Designing a nanobody against a Pseudomonadota mobilization protein

The target is a mobilization protein from Pseudomonadota.

Target sequence: MATLEQQLAELEQKTARLKDKIKKQDTAEKVVIGGMMLAYARKNPNNAKRLLELMQTELREQDLKRVQRAVSELNLVVGNAELASIGNHQGGNYANT

Starting nanobody, numbered sequentially along the chain: QVQLQESGGGLVQAGGSLRLSCAASERIRGKGVMGWFRQGPGKEREFAAAILTRVGLTYYADSVKGRFTISRDNDKNTVYLQMNSLKPDDTAVYYCAASRTPRGELIRSEEGYDYWGQGTQVTVSS

Structure prediction before any mutation:
Amino acid sequence: MATLEQQLAELEQKTARLKDKIKKQDTAEKVVIGGMMLAYARKNPNNAKRLLELMQTELREQDLKRVQRAVSELNLVVGNAELASIGNHQGGNYANT
Amino acid sequence: QVQLQESGGGLVQAGGSLRLSCAASERIRGKGVMGWFRQGPGKEREFAAAILTRVGLTYYADSVKGRFTISRDNDKNTVYLQMNSLKPDDTAVYYCAASRTPRGELIRSEEGYDYWGQGTQVTVSS
Repeated sequence: MATLEQQLAELEQKTARLKDKIKKQDTAEKVVIGGMMLAYARKNPNNAKRLLELMQTELREQDLKRVQRAVSELNLVVGNAELASIGNHQGGNYANT
Repeated sequence: QVQLQESGGGLVQAGGSLRLSCAASERIRGKGVMGWFRQGPGKEREFAAAILTRVGLTYYADSVKGRFTISRDNDKNTVYLQMNSLKPDDTAVYYCAASRTPRGELIRSEEGYDYWGQGTQVTVSS
């Protein structure tokens, strides 16, 4: 029969492994949701605008610095859609470029 | 607290270009927005363009889309309005405006802005 000290050590190890599993699952879910949101924003300039507006108001300064590539990409999505809208208004051919 | 100073206005022929500048006395920190409104003779002041200072998202009135471009230089606390293909209907006093707490539904509305410049006259002759 294991000593009380051995039983405590085993419970502490099981707890640590479970906490690590929970953390890994949480991280994986964040990656999936983040990827989904970026893909959704790339497909629809209105969604890109909405995500940029959220990033403007909700991100800490340090996190905003880390996502500048995404910010630039989303602004490009919005800008390209604006140019296509103007081209459609003025004769249409530019809408495909 | 924040003071805004416009420059770059003047007289230009239709089809011409002008670049307006608006310098802020201090950085618009946090969730800042800077923009341009204009008031033509006998008309109410209307939205022209705005930019979210942190992420660079731009907004334009339909009447200026494709002709006007708003941009920013955060190092100089300055925004610019590049105005191309100017028309006589663009004749107005152009006001710079700013807020520290932009609300998405108010970005195109005067009530969304707390700080205002004195205005710069733009006159487009035919």

All structures and binding outcomes here come from computational prediction, and none has been measured.

Step 1. G30S/R54L, in the nanobody's CDR1 and CDR2, ranks better than the starting design. G30 only grazes target Q56, whereas serine hydrogen bonds to it through the backbone and also bonds to target E61. Leucine gives up R54's salt bridge with target E61 and its bonds to the target backbone, but keeps its own backbone bond to Q56 and lies against Q56, L59, E61 and L64. The pair plausibly divides the work, with serine meeting the acid and leucine covering the hydrophobic residues. Both mutations are carried forward.

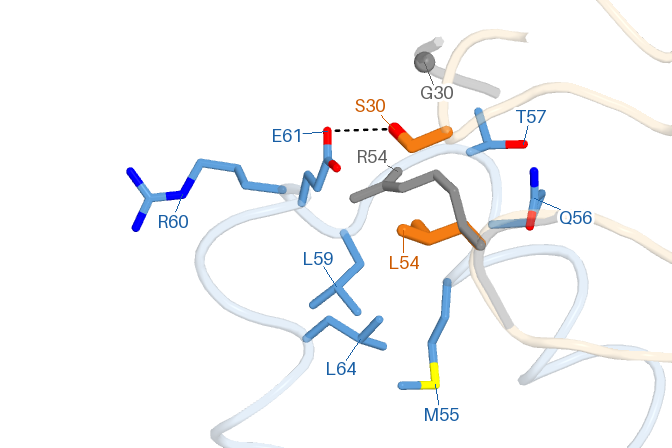
G30S/R54L near target Q56, L59, E61 and L64, with old side chains in gray, new ones in orange and target residues in blue. In every panel, a dashed line is a polar contact in that particular model; only those that persist from model to model count as bonds in the text.

Step 2. V55Y, in CDR2, ranks far worse than the best design so far. Valine nestles against target L52, M55 and Q56, while its backbone hydrogen bonds to Q56 and N75. With tyrosine, no reliable complex is predicted. The ring may be too large for a site where the backbone sits so close to the target. V55 stays.

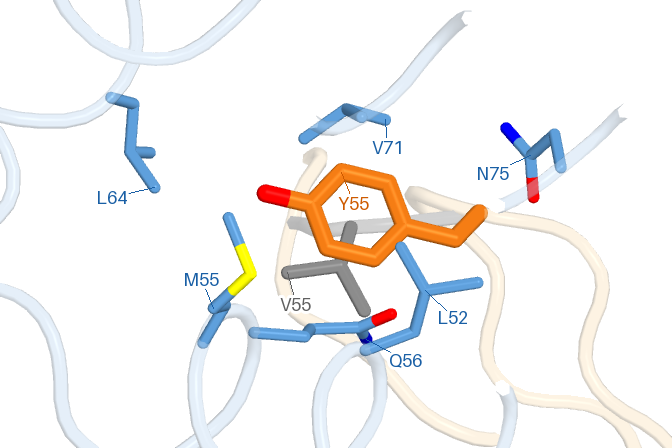
V55Y with target L52, M55, Q56 and N75.

Step 3. K31N/T53I, spanning CDR1 and CDR2, is predicted to be severely damaging. K31 rests on target T57, bonds to that residue's backbone, and uses its own backbone to bond to Q56. Nanobody T53 only brushes Q56. The variant cannot be placed on the target with confidence. Losing lysine's reach is a possible cause, but the mutations cannot be judged separately, and both are dropped.

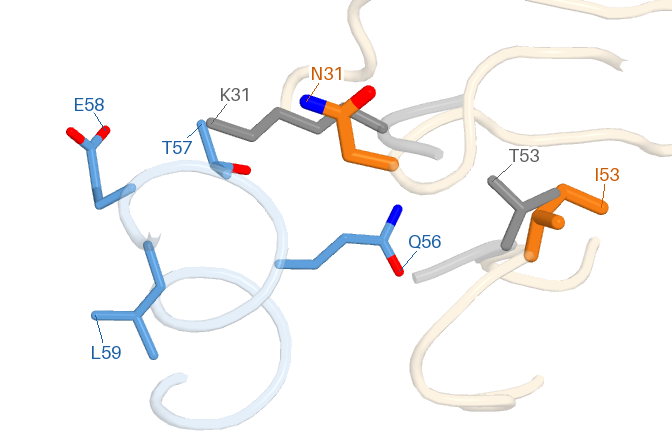
K31N/T53I with target Q56, T57, E58 and L59.

Step 4. For G32S/L57F, again in CDR1 and CDR2, the predicted effect is strongly negative. G32 makes a backbone hydrogen bond to target Q56, and L57 fits against target K49, L52, E53 and V78. Both replacements add bulk, which could crowd the interface, although the bound arrangement is too uncertain to show where. Neither is kept.

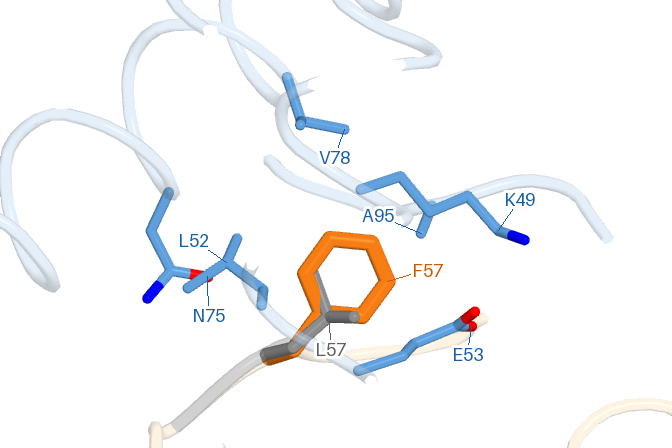
L57F with target K49, L52, E53 and V78.

Step 5. K31R, in CDR1, is predicted to be tolerated, ranking about level with the best design so far. Arginine preserves lysine's contacts and adds hydrogen bonds to the backbone of target Q56 and L59. A long, positive side chain seems to suit this spot, where a target helix ends and carbonyl oxygens tend to be exposed. The added bonds bring no clear gain, so K31 remains.

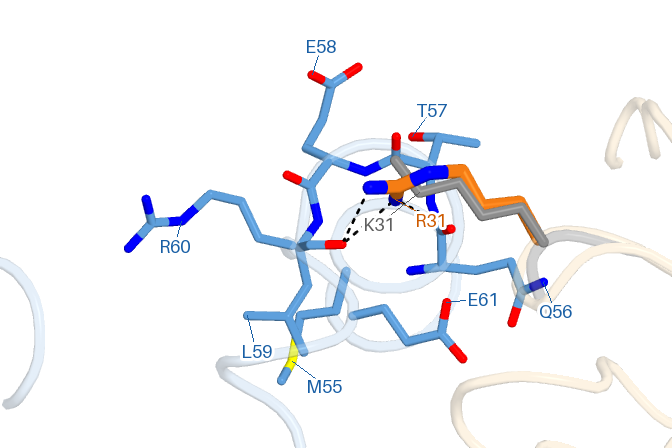
K31R with target Q56, T57 and L59.

Step 6. T53S/L54W, at adjacent CDR2 positions, ranks far worse. T53 has little contact to lose, but L54 covers target Q56, L59, E61 and L64, and the variant yields no dependable binding mode. Tryptophan's rigid double ring may not fit where leucine does, though the serine could contribute too. The pair is discarded.

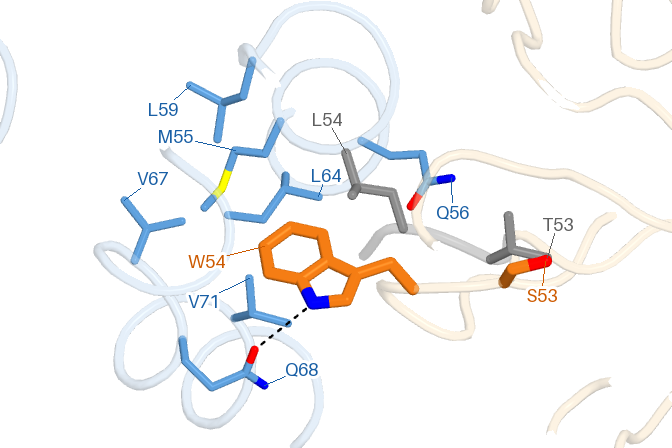
T53S/L54W with target M55, Q56, L59 and L64.

Step 7. V55L, in CDR2, is predicted to diminish binding sharply. Valine's close fit against target L52, M55 and Q56 gives way to a complex that cannot be modelled reliably. Leucine is also hydrophobic, but it is longer and branches farther from the backbone. Together with the tyrosine result, this suggests that the site selects for size and shape. Valine is retained.

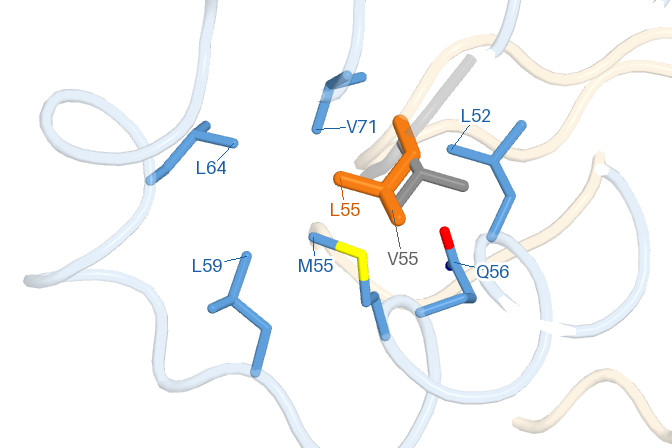
V55L with target L52, M55 and Q56.

Step 8. T53N/E105S, in CDR2 and CDR3, is predicted to be advantageous. Asparagine skims target Q56 just as threonine does, and neither residue at position 105 touches the target consistently. Elsewhere, nanobody K31 gains a hydrogen bond to the backbone of Q56. The mutated residues' own contacts do not explain the improvement, which may be indirect. Both join the best design so far.

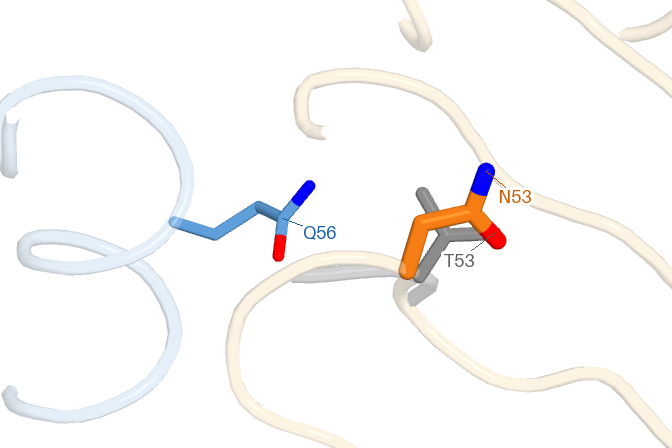
T53N with target Q56.

Step 9. V55N/G56S, in CDR2, has a strongly negative predicted effect. V55 sits against the hydrophobic target residues L52 and M55, and nanobody G56 lightly touches target N75. No trustworthy complex emerges for the variant. A polar amide is probably a poor substitute for valine, and serine may restrict a loop shape that glycine allows. Either could be responsible, and both are left behind.

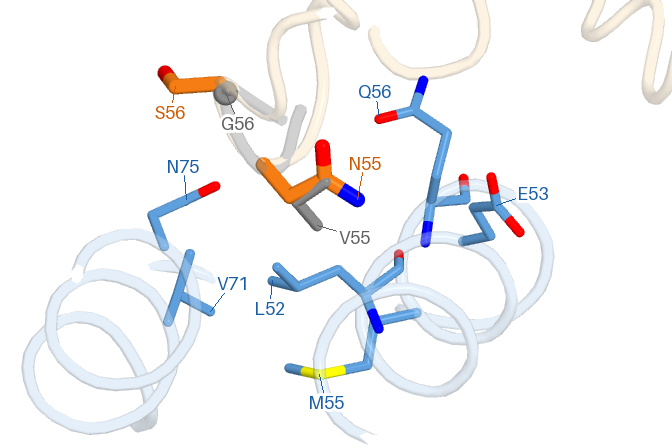
V55N/G56S laid onto the earlier design's pose, with target L52, M55, Q56 and N75.

Step 10. G32S/L57A, in CDR1 and CDR2, ranks worse. S32 keeps the backbone bond to target Q56. Alanine still touches target K49 and L52 but no longer reaches E53 or V78. Nearby, nanobody L52 picks up target E53 and nanobody T58 bonds to target K49, while nanobody R27 loses a salt bridge with target E61 and K31 loses its bond to the Q56 backbone. The smaller side chain at 57 may leave its site underfilled. Since S32 is compatible with a defined complex here, phenylalanine becomes the likelier problem in step 4. Neither mutation is adopted.

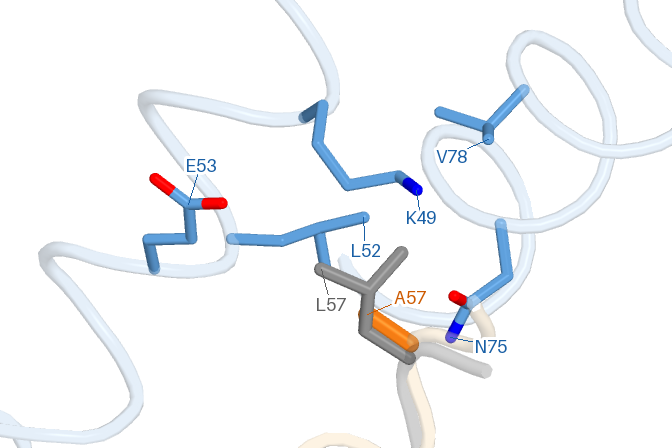
L57A with target K49, L52, E53 and V78.

Step 11. G104I, in CDR3, is predicted to boost binding. Glycine has no consistent contact with the target, whereas isoleucine leans against target E53. Even a charged residue such as glutamate has a nonpolar stem, and covering it probably adds useful buried surface. I104 is carried forward.

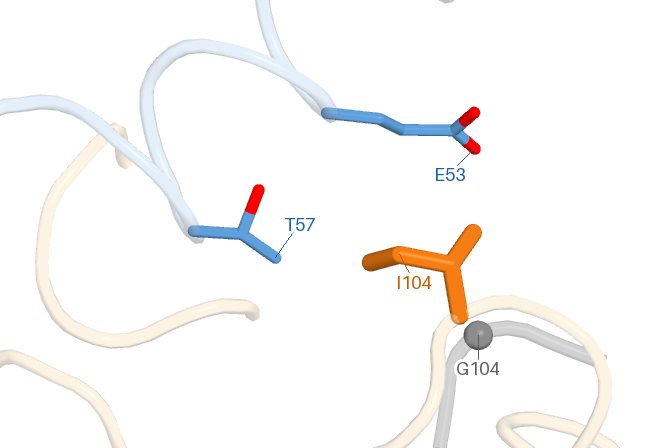
G104I with target E53 and T57.

Step 12. L57Y/I104L, in CDR2 and CDR3, ranks far worse. Tyrosine keeps contact with target K49 and V78 but loses target L52 and E53, while L104 touches both E53 and T57. The nanobody shifts on the target, and its Y59 no longer rests on K49. The ring at 57 may be forcing this movement, though the leucine's share is unknown. L57 and I104 stay.

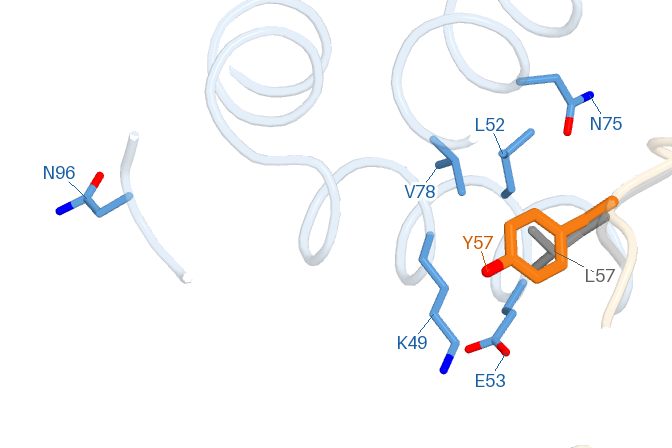
L57Y with target K49, L52, E53 and V78.

Step 13. The predicted effect of S30T/L52M, in CDR1 and CDR2, is negative. Threonine keeps serine's interactions with target E61 but loses the backbone bond to Q56, and K31 loses its bond to the Q56 backbone. Methionine lies against Q56 as leucine does. Threonine's extra methyl group may disturb CDR1, but methionine cannot be ruled out as a cause. Both are set aside.

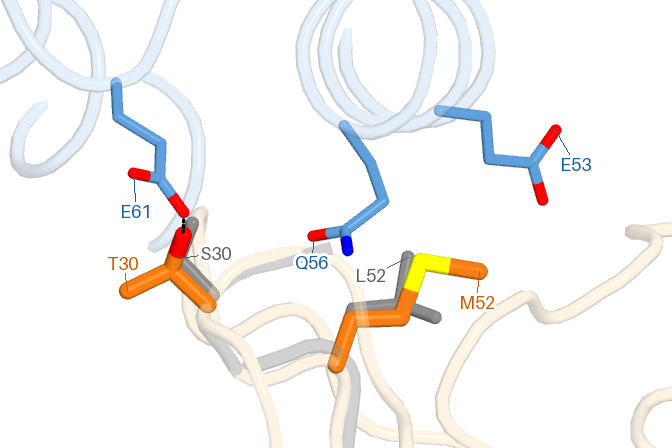
S30T/L52M with target E53, Q56 and E61.

Step 14. P102S, in CDR3, ranks better. Proline makes no lasting contact, while serine hydrogen bonds to target Q56. Nanobody K31 and I104 also gain contact with target T57. Serine offers a hydroxyl and frees the backbone from proline's ring, which may let the loop settle closer to the target helix. S102 becomes part of the best design so far.

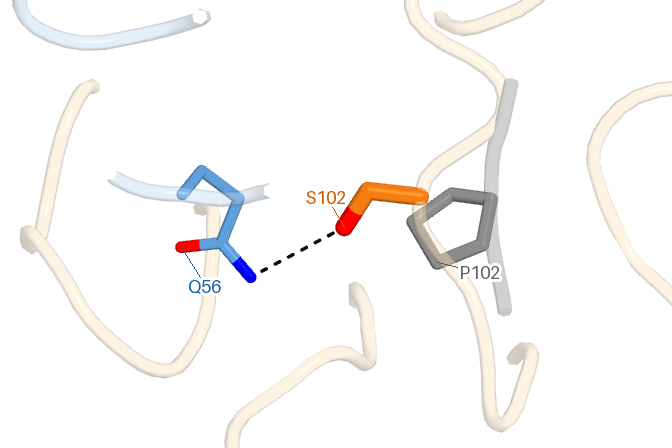
P102S with target Q56.

Step 15. L57I, in CDR2, is predicted to be highly damaging. Isoleucine still meets target K49, L52 and V78 but loses E53. Nanobody Y59 and S102 gain contact with target E53 and Q56 respectively, while L54 loses its packing against target E61, as does framework K65 against target E82. These modest changes hardly account for so large a drop. The two side chains are isomers, so the position of the branch probably matters. Leucine is kept.

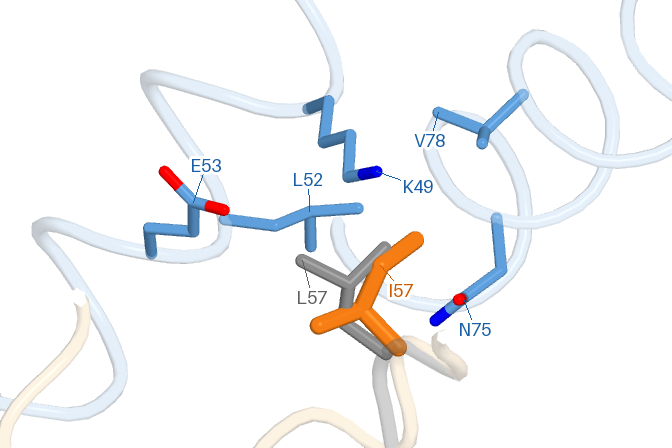
L57I with target K49, L52, E53 and V78.

Step 16. K31N/L52Q, in CDR1 and CDR2, ranks far worse. In the best design so far, K31 bonds to the backbone of target Q56, T57 and L59, and nanobody L52 lies against Q56. The variant's placement is too uncertain to interpret. K31N also appears in step 3, which suggests that asparagine is too short or lacks a needed charge, but it is never tested alone. Neither mutation is retained.

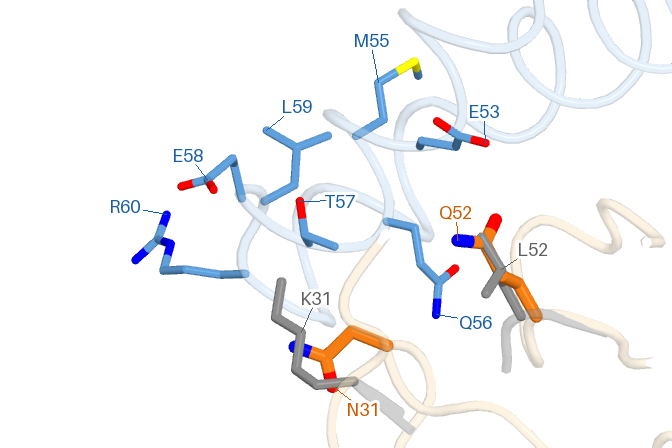
K31N/L52Q with target E53, Q56, T57 and L59.

Step 17. N53T, which restores the original CDR2 residue, leaves the ranking essentially unchanged. Both side chains only graze target Q56, and K31's backbone loses its bond to Q56 at no evident cost. This hints that E105S supplies the gain in step 8, although the design has changed since then. N53 remains.

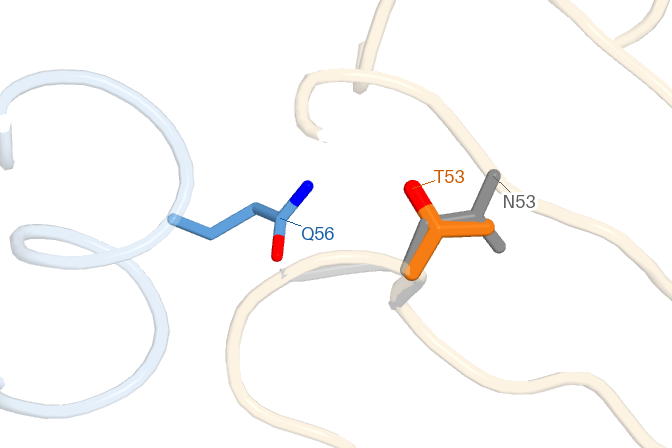
N53T with target Q56.

Step 18. L52Y, in CDR2, is predicted to diminish binding. Tyrosine rests against target Q56 just as leucine does, so the contacts do not explain the decline. The larger ring gains no new partner, and leucine stays.

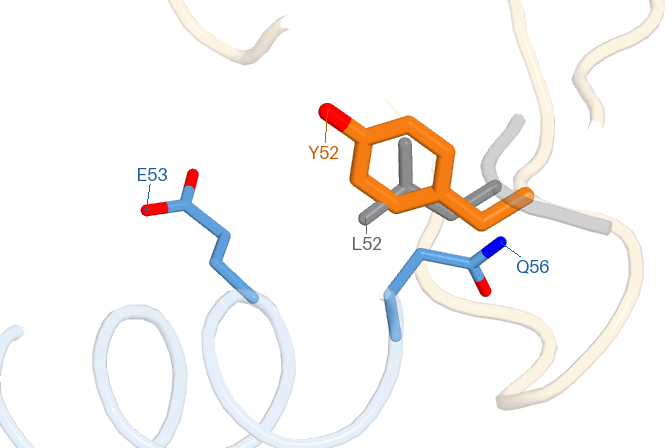
L52Y with target E53 and Q56.

The best design overall is the one from step 14, carrying G30S/T53N/R54L/P102S/G104I/E105S. It ranks far better than the starting nanobody, and its interface is predicted with confidence.

Final sequence: QVQLQESGGGLVQAGGSLRLSCAASERIRSKGVMGWFRQGPGKEREFAAAILNLVGLTYYADSVKGRFTISRDNDKNTVYLQMNSLKPDDTAVYYCAASRTSRISLIRSEEGYDYWGQGTQVTVSS

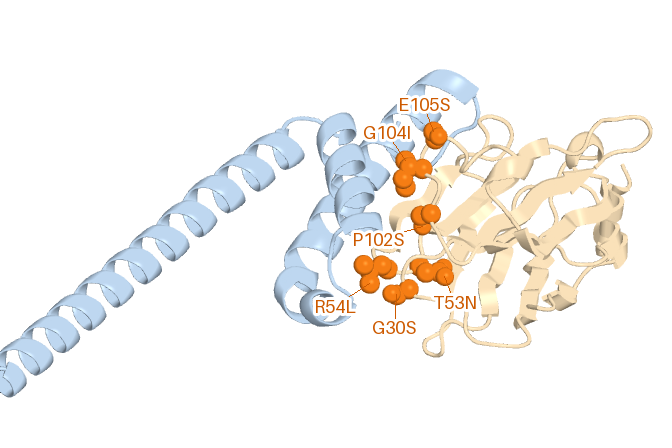
The whole final complex, with the target in pale blue, the nanobody in pale orange and side chains that differ from the start as orange spheres.

The predictions favor a binder that surrounds target Q56 with hydrogen bonds, here from the backbones of nanobody residues 30, 31, 32, 54 and 55 and from S102. In CDR1, they favor a small hydroxyl at 30 facing target E61, and lysine or arginine at 31 reaching the target backbone at the helix end.

In CDR2, the preference is for aliphatic side chains of the right shape: leucine at 52 against target Q56, leucine at 54 over target L59 and L64, valine at 55 against target L52 and M55, and leucine at 57 among target K49, L52, E53 and V78. In CDR3, isoleucine at 104 usefully covers target E53 and T57. Nanobody Y59 bonds to target E53 and K65 forms a salt bridge with target E82, though neither is varied. Position 53 accepts either asparagine or threonine.

The predictions argue against aromatic rings at 52, 54, 55 and 57 and against asparagine at 31, with the caution that only the rings at 52 and 55 are tested alone. Even conservative swaps are best avoided at 55 and 57, where V55L and L57I each carry a large predicted cost.